# Substitution by substitution: a nanobody against a nucleotidyl transferase domain

The target is a polymerase nucleotidyl transferase domain-containing protein from Oceanospirillaceae.

Target sequence: MTEDRLMLTLIEHNRSRIIDACQQFQVQRLSLFGSAATDQFNEQASDIDLLVEFNAQLKPTEYSACYFGLLSHLEVLLDRDIDLLTRSSLKNPYLKASIESTQQVLFDAA

Starting nanobody (VHH), numbered sequentially along the chain: EVQLVESGGGLVQAGGSLRLSCVASGITISDETMAWYRQPPGNERDWVATITGEFPIYADSVKGRFTVSRDNAKNTLYLQMNSLEPEDTATYYCWDLKYLIWGQGTLVTVSS

The predicted pose of the binder on its target:
């Protein structure tokens, strides 16, 4: 049993709780990427790499409460370190393209 | 109508303590994600703490000194501030995530 299979099983076992957290923190879309999703860029950067998009009506000052709230909630829920990236933090076009082509959507409010 | 009203601000000497209240009306806050922010004079509004259910998280600058809590019977969110420093001087705001609504703020001045 590999770490990748254990992580994917962990996510599936907690899928409903992950969805609840997204609804609670005004998440528009949450996706999994990195070694669990792509296996291309980094084996050991974090246990779980997530890309988040929040409700577009959130003002910049409001993002901190949602970002840190979601991050802390998911780390407790999954008992794993999480690297939580926002779309605006993606500046490298090659990394952005790789994430967008290989991401697995976990939650989409639309 | 959802309203948040902060109170408890005032002048306090460095090293002192102060407890802020945020009374909510029009909603029940028992499971709401709510936050405290502060706006120092001439600066932008900064995140201080968030609470979801009974699970609080804090900005690094206030960890160990501030405690957020709520009293469901009084529909009130609290911020207990200990070991206050002049840099904690700000208008403090309560915020509700579900309705994206702010209170009017309460001024805290910490004198040296």
């Amino acid at each position: 049993m590999t770490e990748d299979r254990l992580m994917l099983t962990l996510i599936e076992h907690n899928r409903s709780r992950i969805i609840d957290a997204c609804q609670q923190f005004q998440v528009q879309r949450l996706s999994l990427f990195g070694s669990a999703a792509t296996d291309q860029f980094n084996e050991q950067a974090s246990d779980i790499d997530l890309l988040v998009e929040f409700n577009a009506q959130l003002k910049p000052t409001e993002y901190s409460a949602c970002y840190f709230g979601l991050l802390s909630h998911l780390e407790v829920l999954l008992d794993r370190d999480i690297d939580l990236l926002t779309r605006s933090s993606l500046k490298n076009p090659y990394l952005k393209a790789s994430i967008e082509s290989t991401q697995q959507v976990l939650f989409d409010a639309a | 109508e959802v309203q948040l009203v902060e109170s408890g601000g005032g002048l306090v000497q460095a090293g002192g303590s102060l407890r802020l209240s945020c009374v909510a009306s029009g909603i029940t806050i028992s499971d709401e994600t709510m936050a405290w922010y502060r706006q120092p004079p001439g600066n932008e509004r900064d995140w201080v703490a968030t609470i979801t259910g009974e699970f609080p998280i804090y900005a690094d600058s206030v960890k160990g000194r501030f405690t957020v809590s709520r009293d469901n019977a009084k529909n009130t969110l609290y911020l207990q501030m200990n070991s206050l420093e002049p840099e904690d001087t700000a208008t403090y705001y309560c915020w509700d995530l579900k309705y994206l609504i702010w209170g009017q703020g309460t001024l805290v001045t910490v004198s040296s």

All structures and binding effects described here are computed predictions, and none has been measured in an experiment.

## Step 1: D31P

D31P, in the binder's CDR1, is predicted to be severely damaging. The aspartate only grazes target Q24, yet with proline the nanobody cannot be placed reliably on the target. So faint a contact does not explain the loss, though proline's rigid backbone may distort the loop. The starting design remains the template, the best design so far and the base for the next step.

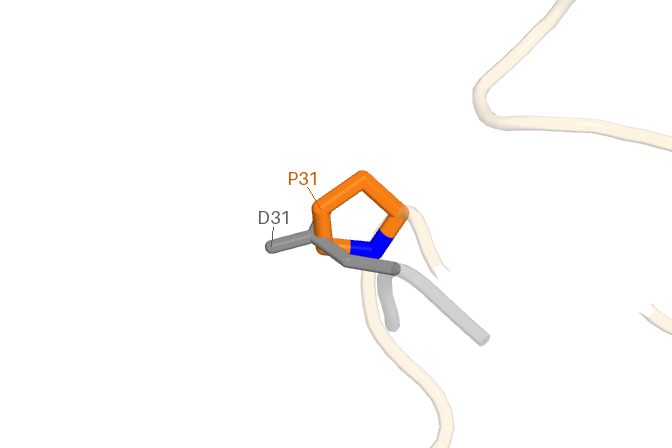
Close-up of D31P, with the old side chain gray and the new one orange; target residues, blue in close-ups, are too distant to appear here. Throughout, dashed lines are the polar contacts of just the one model drawn; the text counts only contacts that most of the models share.

## Step 2: T33I

T33I, also in CDR1, is predicted to be tolerated, ranking about level with the template. Threonine rests against target F25, while the larger, nonpolar isoleucine reaches both F25 and Q24. Elsewhere, binder F55 loses its contact with target S72, so gain and loss may cancel. The substitution is not kept.

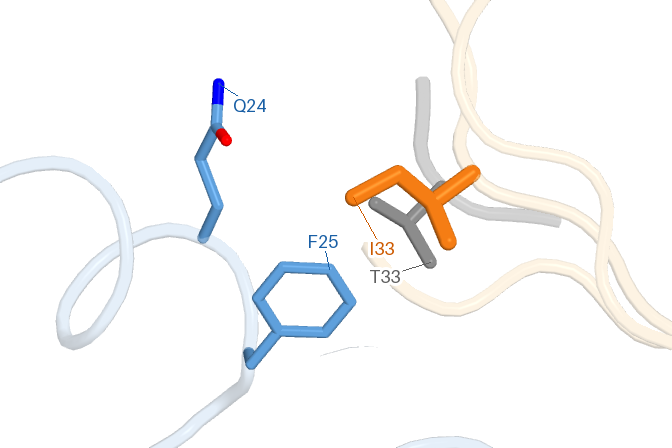
Binder T33I beside target Q24 and F25.

## Step 3: F55W

With F55W in CDR2, predicted affinity increases. Phenylalanine lies against S72 and V76 on a helical stretch of the target. Tryptophan keeps V76 and leans on H73 in place of S72, and binder T52 also gains a contact with H73. The broader ring system plausibly covers this surface better. F55W joins the template.

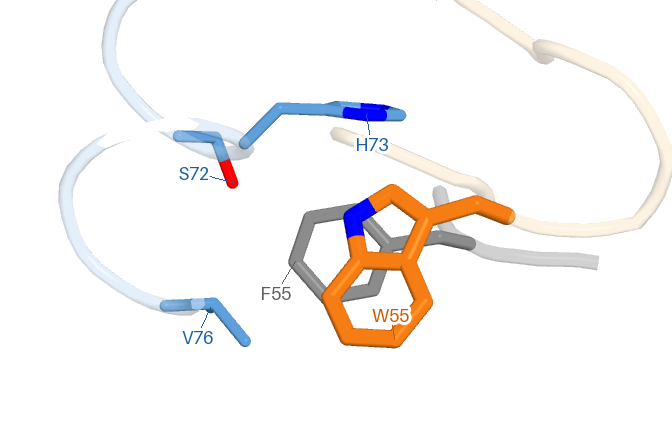
Binder F55W with target S72, H73 and V76.

## Step 4: D31P

Tried again on the template carrying W55, D31P ranks far lower. The aspartate's faint contact with target Q24 disappears, and proline finds no stable partner. Binder W95 gains a contact with target L58, and the backbone of binder L97 forms a hydrogen bond to target Q26, but these do not rescue the design. A large loss on both backgrounds suggests that proline suits this point in CDR1 poorly.

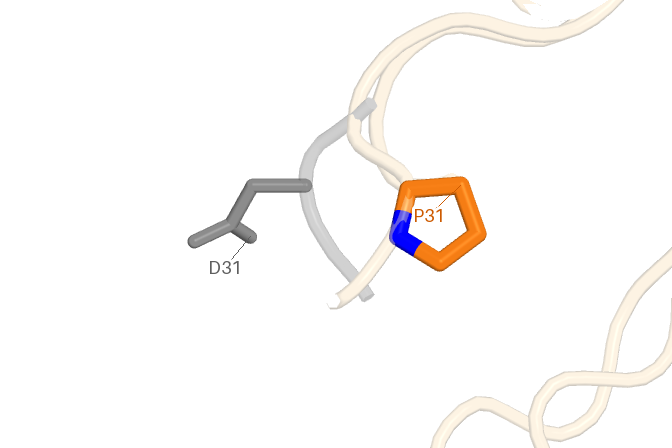
Binder D31P, with the old binder laid onto the new pose and no target residue near enough to draw.

## Step 5: T52R

Predicted binding is much weaker after T52R in CDR2. The compact threonine sits among target Q24, F25 and H73, whereas the arginine variant yields no trustworthy model of the complex. A long, positively charged side chain is probably hard to accommodate between these helical parts of the target. The template keeps T52.

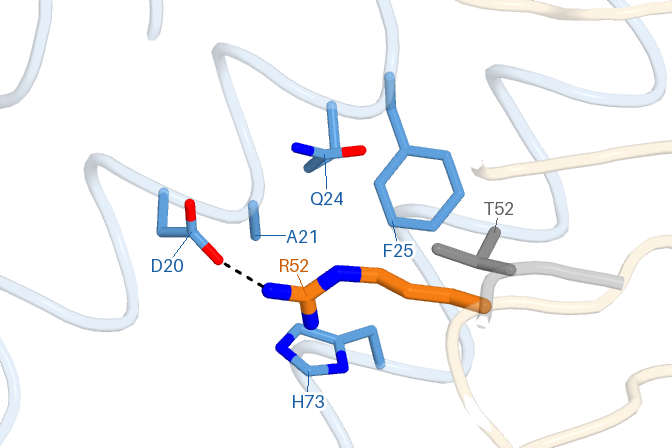
Binder T52R among target D20, A21, Q24, F25 and H73.

## Step 6: L97Q

L97Q, in CDR3, makes the modelled interaction far weaker. Leucine nestles against target F25, Q26 and C66, and with glutamine no dependable binding arrangement emerges. The two side chains are similar in size, which points to polarity as the cause: an amide is a poor substitute for hydrocarbon next to phenylalanine and cysteine. Leucine stays.

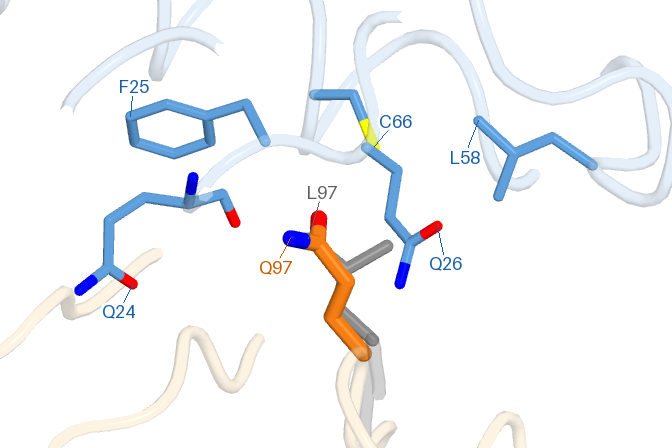
Binder L97Q, laid onto the earlier design's pose, near target Q24, F25, Q26, L58 and C66.

## Step 7: L100M

The CDR3 substitution L100M ranks lower than the template. Leucine contacts Q57 in a target loop, while methionine shifts to neighbouring L58, which binder W95 now touches too. These contacts do not clearly explain the decline, although holding the more flexible methionine in place may carry a cost. The substitution is dropped.

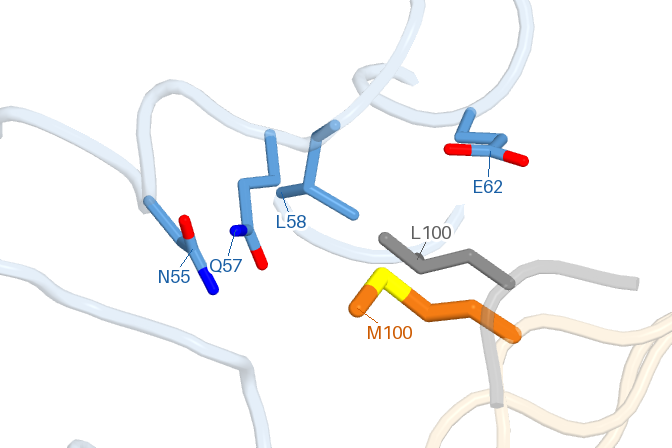
Binder L100M with target N55, Q57, L58 and E62.

## Step 8: W95H

Predicted affinity decreases sharply with W95H in CDR3. Tryptophan hydrogen-bonds to target E62 and lies against both E62 and A65. Histidine preserves the interactions with E62 but no longer reaches A65.

The effect spreads to binder framework residue Y37, which loses its packing with target A65 and its hydrogen bonds to the backbone of E62 and A65. New hydrogen bonds from binder D31 and T33 to target Q24 do not compensate. Bonding to E62 appears insufficient without tryptophan's large ring, and W95 is retained.

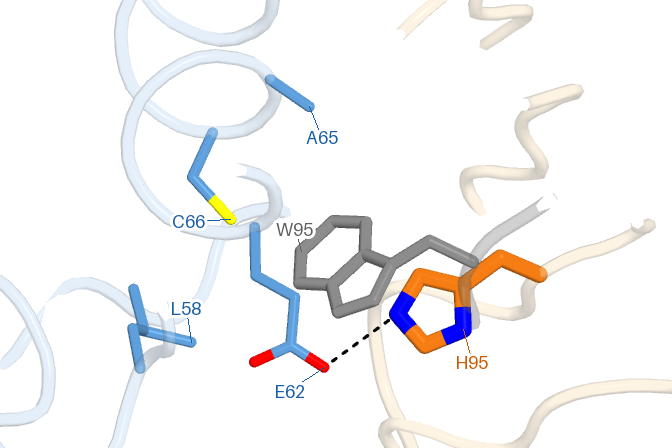
Binder W95H facing target L58, E62, A65 and C66.

## Step 9: K98R

K98R, in CDR3, is predicted to be damaging. Both side chains are positively charged, and each only brushes target Q26. The backbone of binder L97 even gains a hydrogen bond to that glutamine, so the contacts leave this result unexplained. The template keeps its lysine.

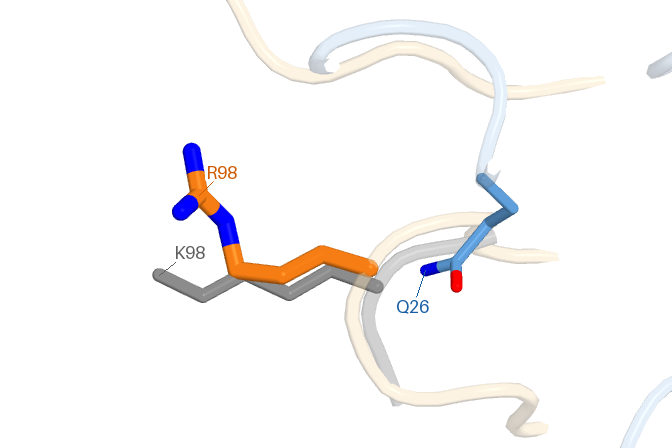
Binder K98R next to target Q26.

## Step 10: I57A

The modelled interaction gets stronger with I57A in CDR2. Isoleucine presses against target F68, G69 and S72, all of which alanine hardly reaches.

The gains appear elsewhere. Binder T33 forms a hydrogen bond to the backbone of target Q24, and binder T50 bonds to the backbone of target A65 while settling against G69. Binder T52 gives up its contact with target H73. One interpretation is that isoleucine acts as a spacer, and trimming it lets other residues seat more closely. I57A is carried forward alongside F55W.

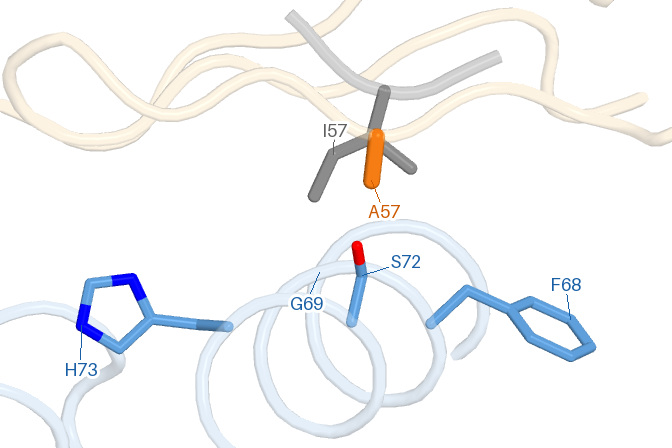
Binder I57A opposite target F68, G69, S72 and H73.

## Step 11: W95L

W95L ranks far below the updated template. Here the CDR3 tryptophan contacts target L58, E62, A65 and C66 and donates a hydrogen bond to E62. Leucine has no side-chain donor and retains only the packing with E62.

Binder Y37 and T50 also lose their hydrogen bonds to the target backbone at E62 and A65, respectively, and new contacts from binder T33 and L97 do not make up the difference. Hydrophobicity alone seems inadequate at this position, so tryptophan stays.

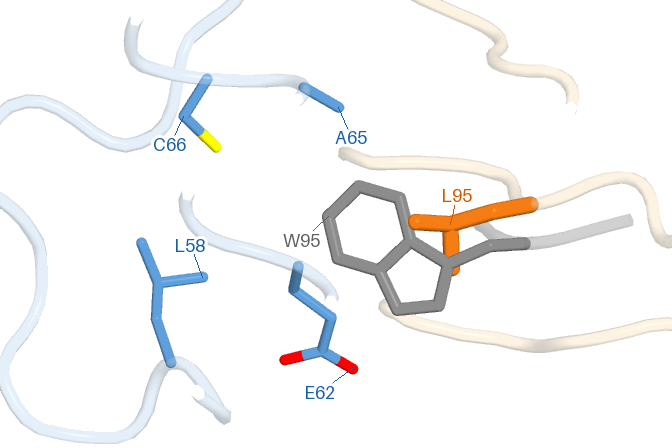
Binder W95L with target L58, E62, A65 and C66.

## Step 12: W95K

At the same position, W95K is predicted to be highly damaging. Lysine could in principle pair with negatively charged target E62, but the variant has no convincing placement on the target. A thin, charged chain presumably cannot replace the flat ring that spans target L58, A65 and C66. The template is unchanged.

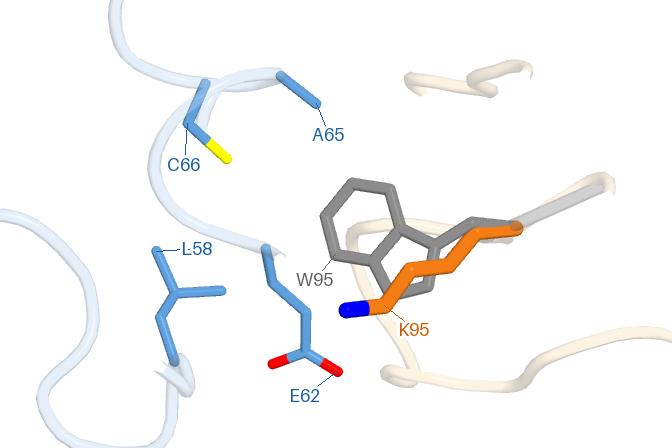
Binder W95K, laid onto the earlier design's pose, with target L58, E62, A65 and C66.

## Step 13: T33A

T33A in CDR1 brings a large decrease in predicted affinity. Threonine touches target F25 and hydrogen-bonds to the backbone of Q24. Alanine contacts both residues and bonds to Q24 through its own backbone, but it lacks the hydroxyl and the branch.

Contacts shift across the interface: among other changes, binder P56 gains a backbone hydrogen bond to target S72, while binder W95 loses its bond to target E62. Since isoleucine is tolerated in step 2, albeit on an earlier template, branched bulk may matter more than the hydroxyl. T33 remains.

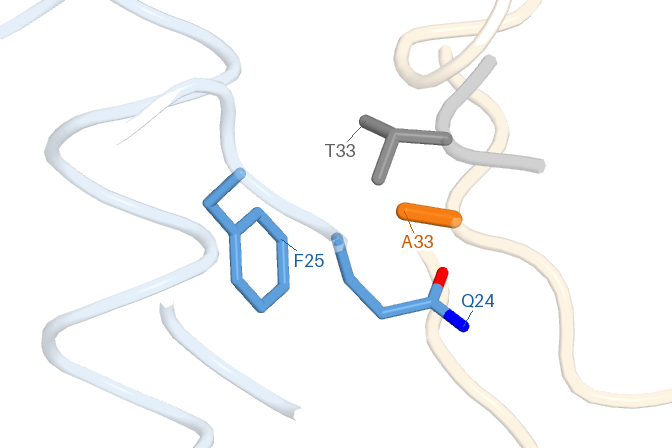
Binder T33A beside target Q24 and F25.

## Step 14: T50Y

With T50Y in CDR2, predicted binding is far weaker. Threonine hydrogen-bonds to the backbone of target A65 and fits against G69, whereas the tyrosine variant cannot be positioned with any certainty. Glycine allows a close approach to the helix, and an aromatic ring probably needs more room than that snug fit leaves. The substitution is discarded.

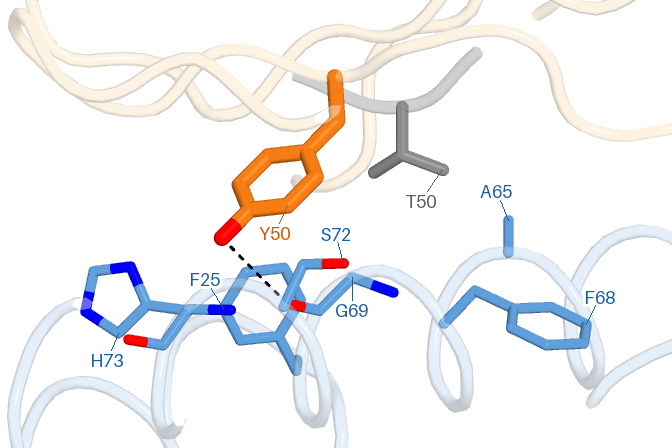
Binder T50Y among target F25, A65, F68, G69, S72 and H73.

## Step 15: T52I

The modelled interaction weakens greatly with T52I in CDR2. Threonine touches target Q24 and F25, but isoleucine keeps only F25. Binder T33 also loses its hydrogen bond to the Q24 backbone, and binder W95 loses contact with target L58 and C66. Together with the arginine result, this suggests that position 52 needs a small side chain, perhaps a polar one. Threonine is kept.

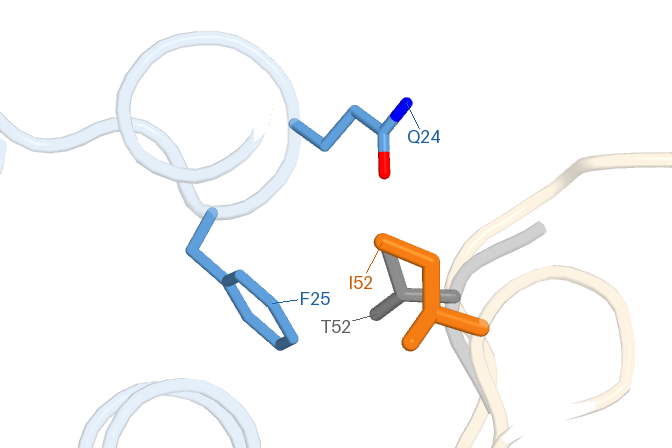
Binder T52I with target Q24 and F25.

## Step 16: L100I

L100I in CDR3 leaves predicted affinity essentially unchanged. The side chain trades target Q57 for L58, and binder L97 also picks up L58. Methionine makes the same trade in step 7 and ranks lower, so the difference may lie in having a branched, less flexible side chain. With no clear gain, the template retains leucine.

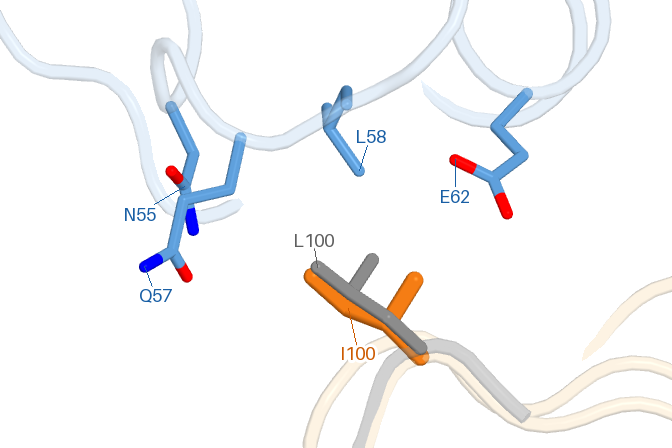
Binder L100I near target N55, Q57, L58 and E62.

## Step 17: A57F

A57F, in CDR2, ranks much lower. Alanine just skims target F68, G69 and S72, and with phenylalanine no reliable complex is predicted. This agrees with the spacer interpretation of step 10: alanine fares better than isoleucine, and a bulky ring may keep the surfaces from meeting. Alanine stays in the template.

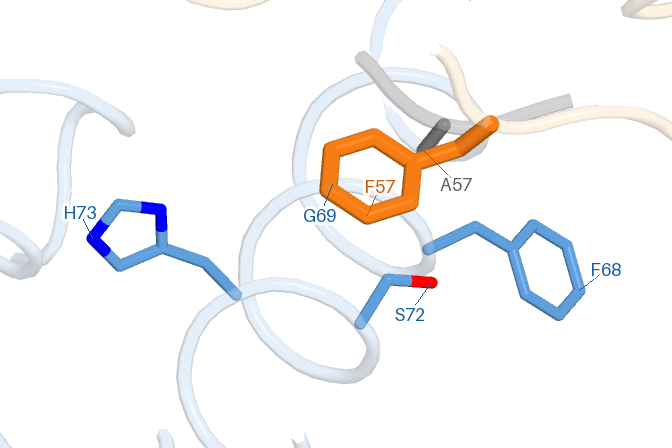
Binder A57F opposite target F68, G69, S72 and H73.

## Step 18: T50D

Predicted affinity falls steeply with T50D in CDR2. Threonine engages target G69 and the backbone of A65, while the aspartate variant finds no well-defined position on the target. Size is an unlikely explanation this time. Charged aspartate cannot donate a hydrogen bond to a backbone carbonyl, and it is probably costly to shield from water here. The template keeps T50.

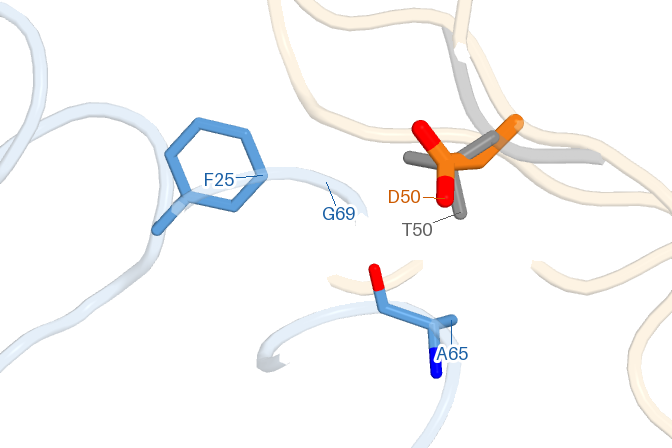
Binder T50D, laid onto the earlier design's pose, with target F25, A65 and G69.

## The final design

The best design carries F55W/I57A. It ranks far higher than the starting nanobody, and its interface is predicted with moderate confidence.

Final sequence: EVQLVESGGGLVQAGGSLRLSCVASGITISDETMAWYRQPPGNERDWVATITGEWPAYADSVKGRFTVSRDNAKNTLYLQMNSLEPEDTATYYCWDLKYLIWGQGTLVTVSS

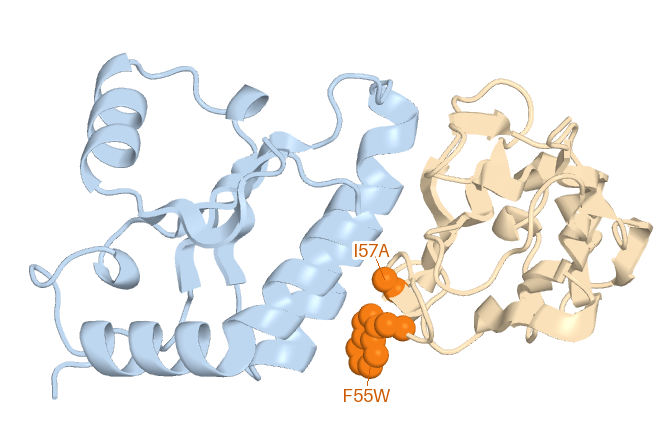
The whole final complex, with the target pale blue, the binder pale orange and the side chains that differ from the start shown as orange spheres.

## What this target wants from a binder

In CDR3, the predictions favor tryptophan at 95, which combines a hydrogen bond to target E62 with broad contact across L58, A65 and C66. Nonpolar leucine at binder position 97 suits target F25 and C66. At binder position 100, either leucine or isoleucine fits beside the target's Q57 and L58 loop.

In CDR2, the preferred size depends on the position. A large tryptophan at 55 covers target H73 and V76, and in the final model it also hydrogen-bonds to S72. Small residues do best at the other tested sites: alanine at 57 and threonine at 50 and 52. In CDR1, a branched side chain at 33 is favored against target Q24 and F25.

The binder framework also carries part of the modelled interface. Y37 hydrogen-bonds to the target backbone at T61, E62 and A65, W47 lies against target S64, A65 and F68, and W102 bonds to target E62. No step varies these residues, so their alternatives are untested.

The predictions argue against proline at binder position 31, alanine at 33, added bulk at 50, 52 or 57, negative charge at 50, a smaller residue at 95 and a polar one at 97. Even the conservative K98R and L100M rank lower. Overall, they favor broad rings at 55 and 95, with small, uncharged side chains where the binder comes close to the target's helices.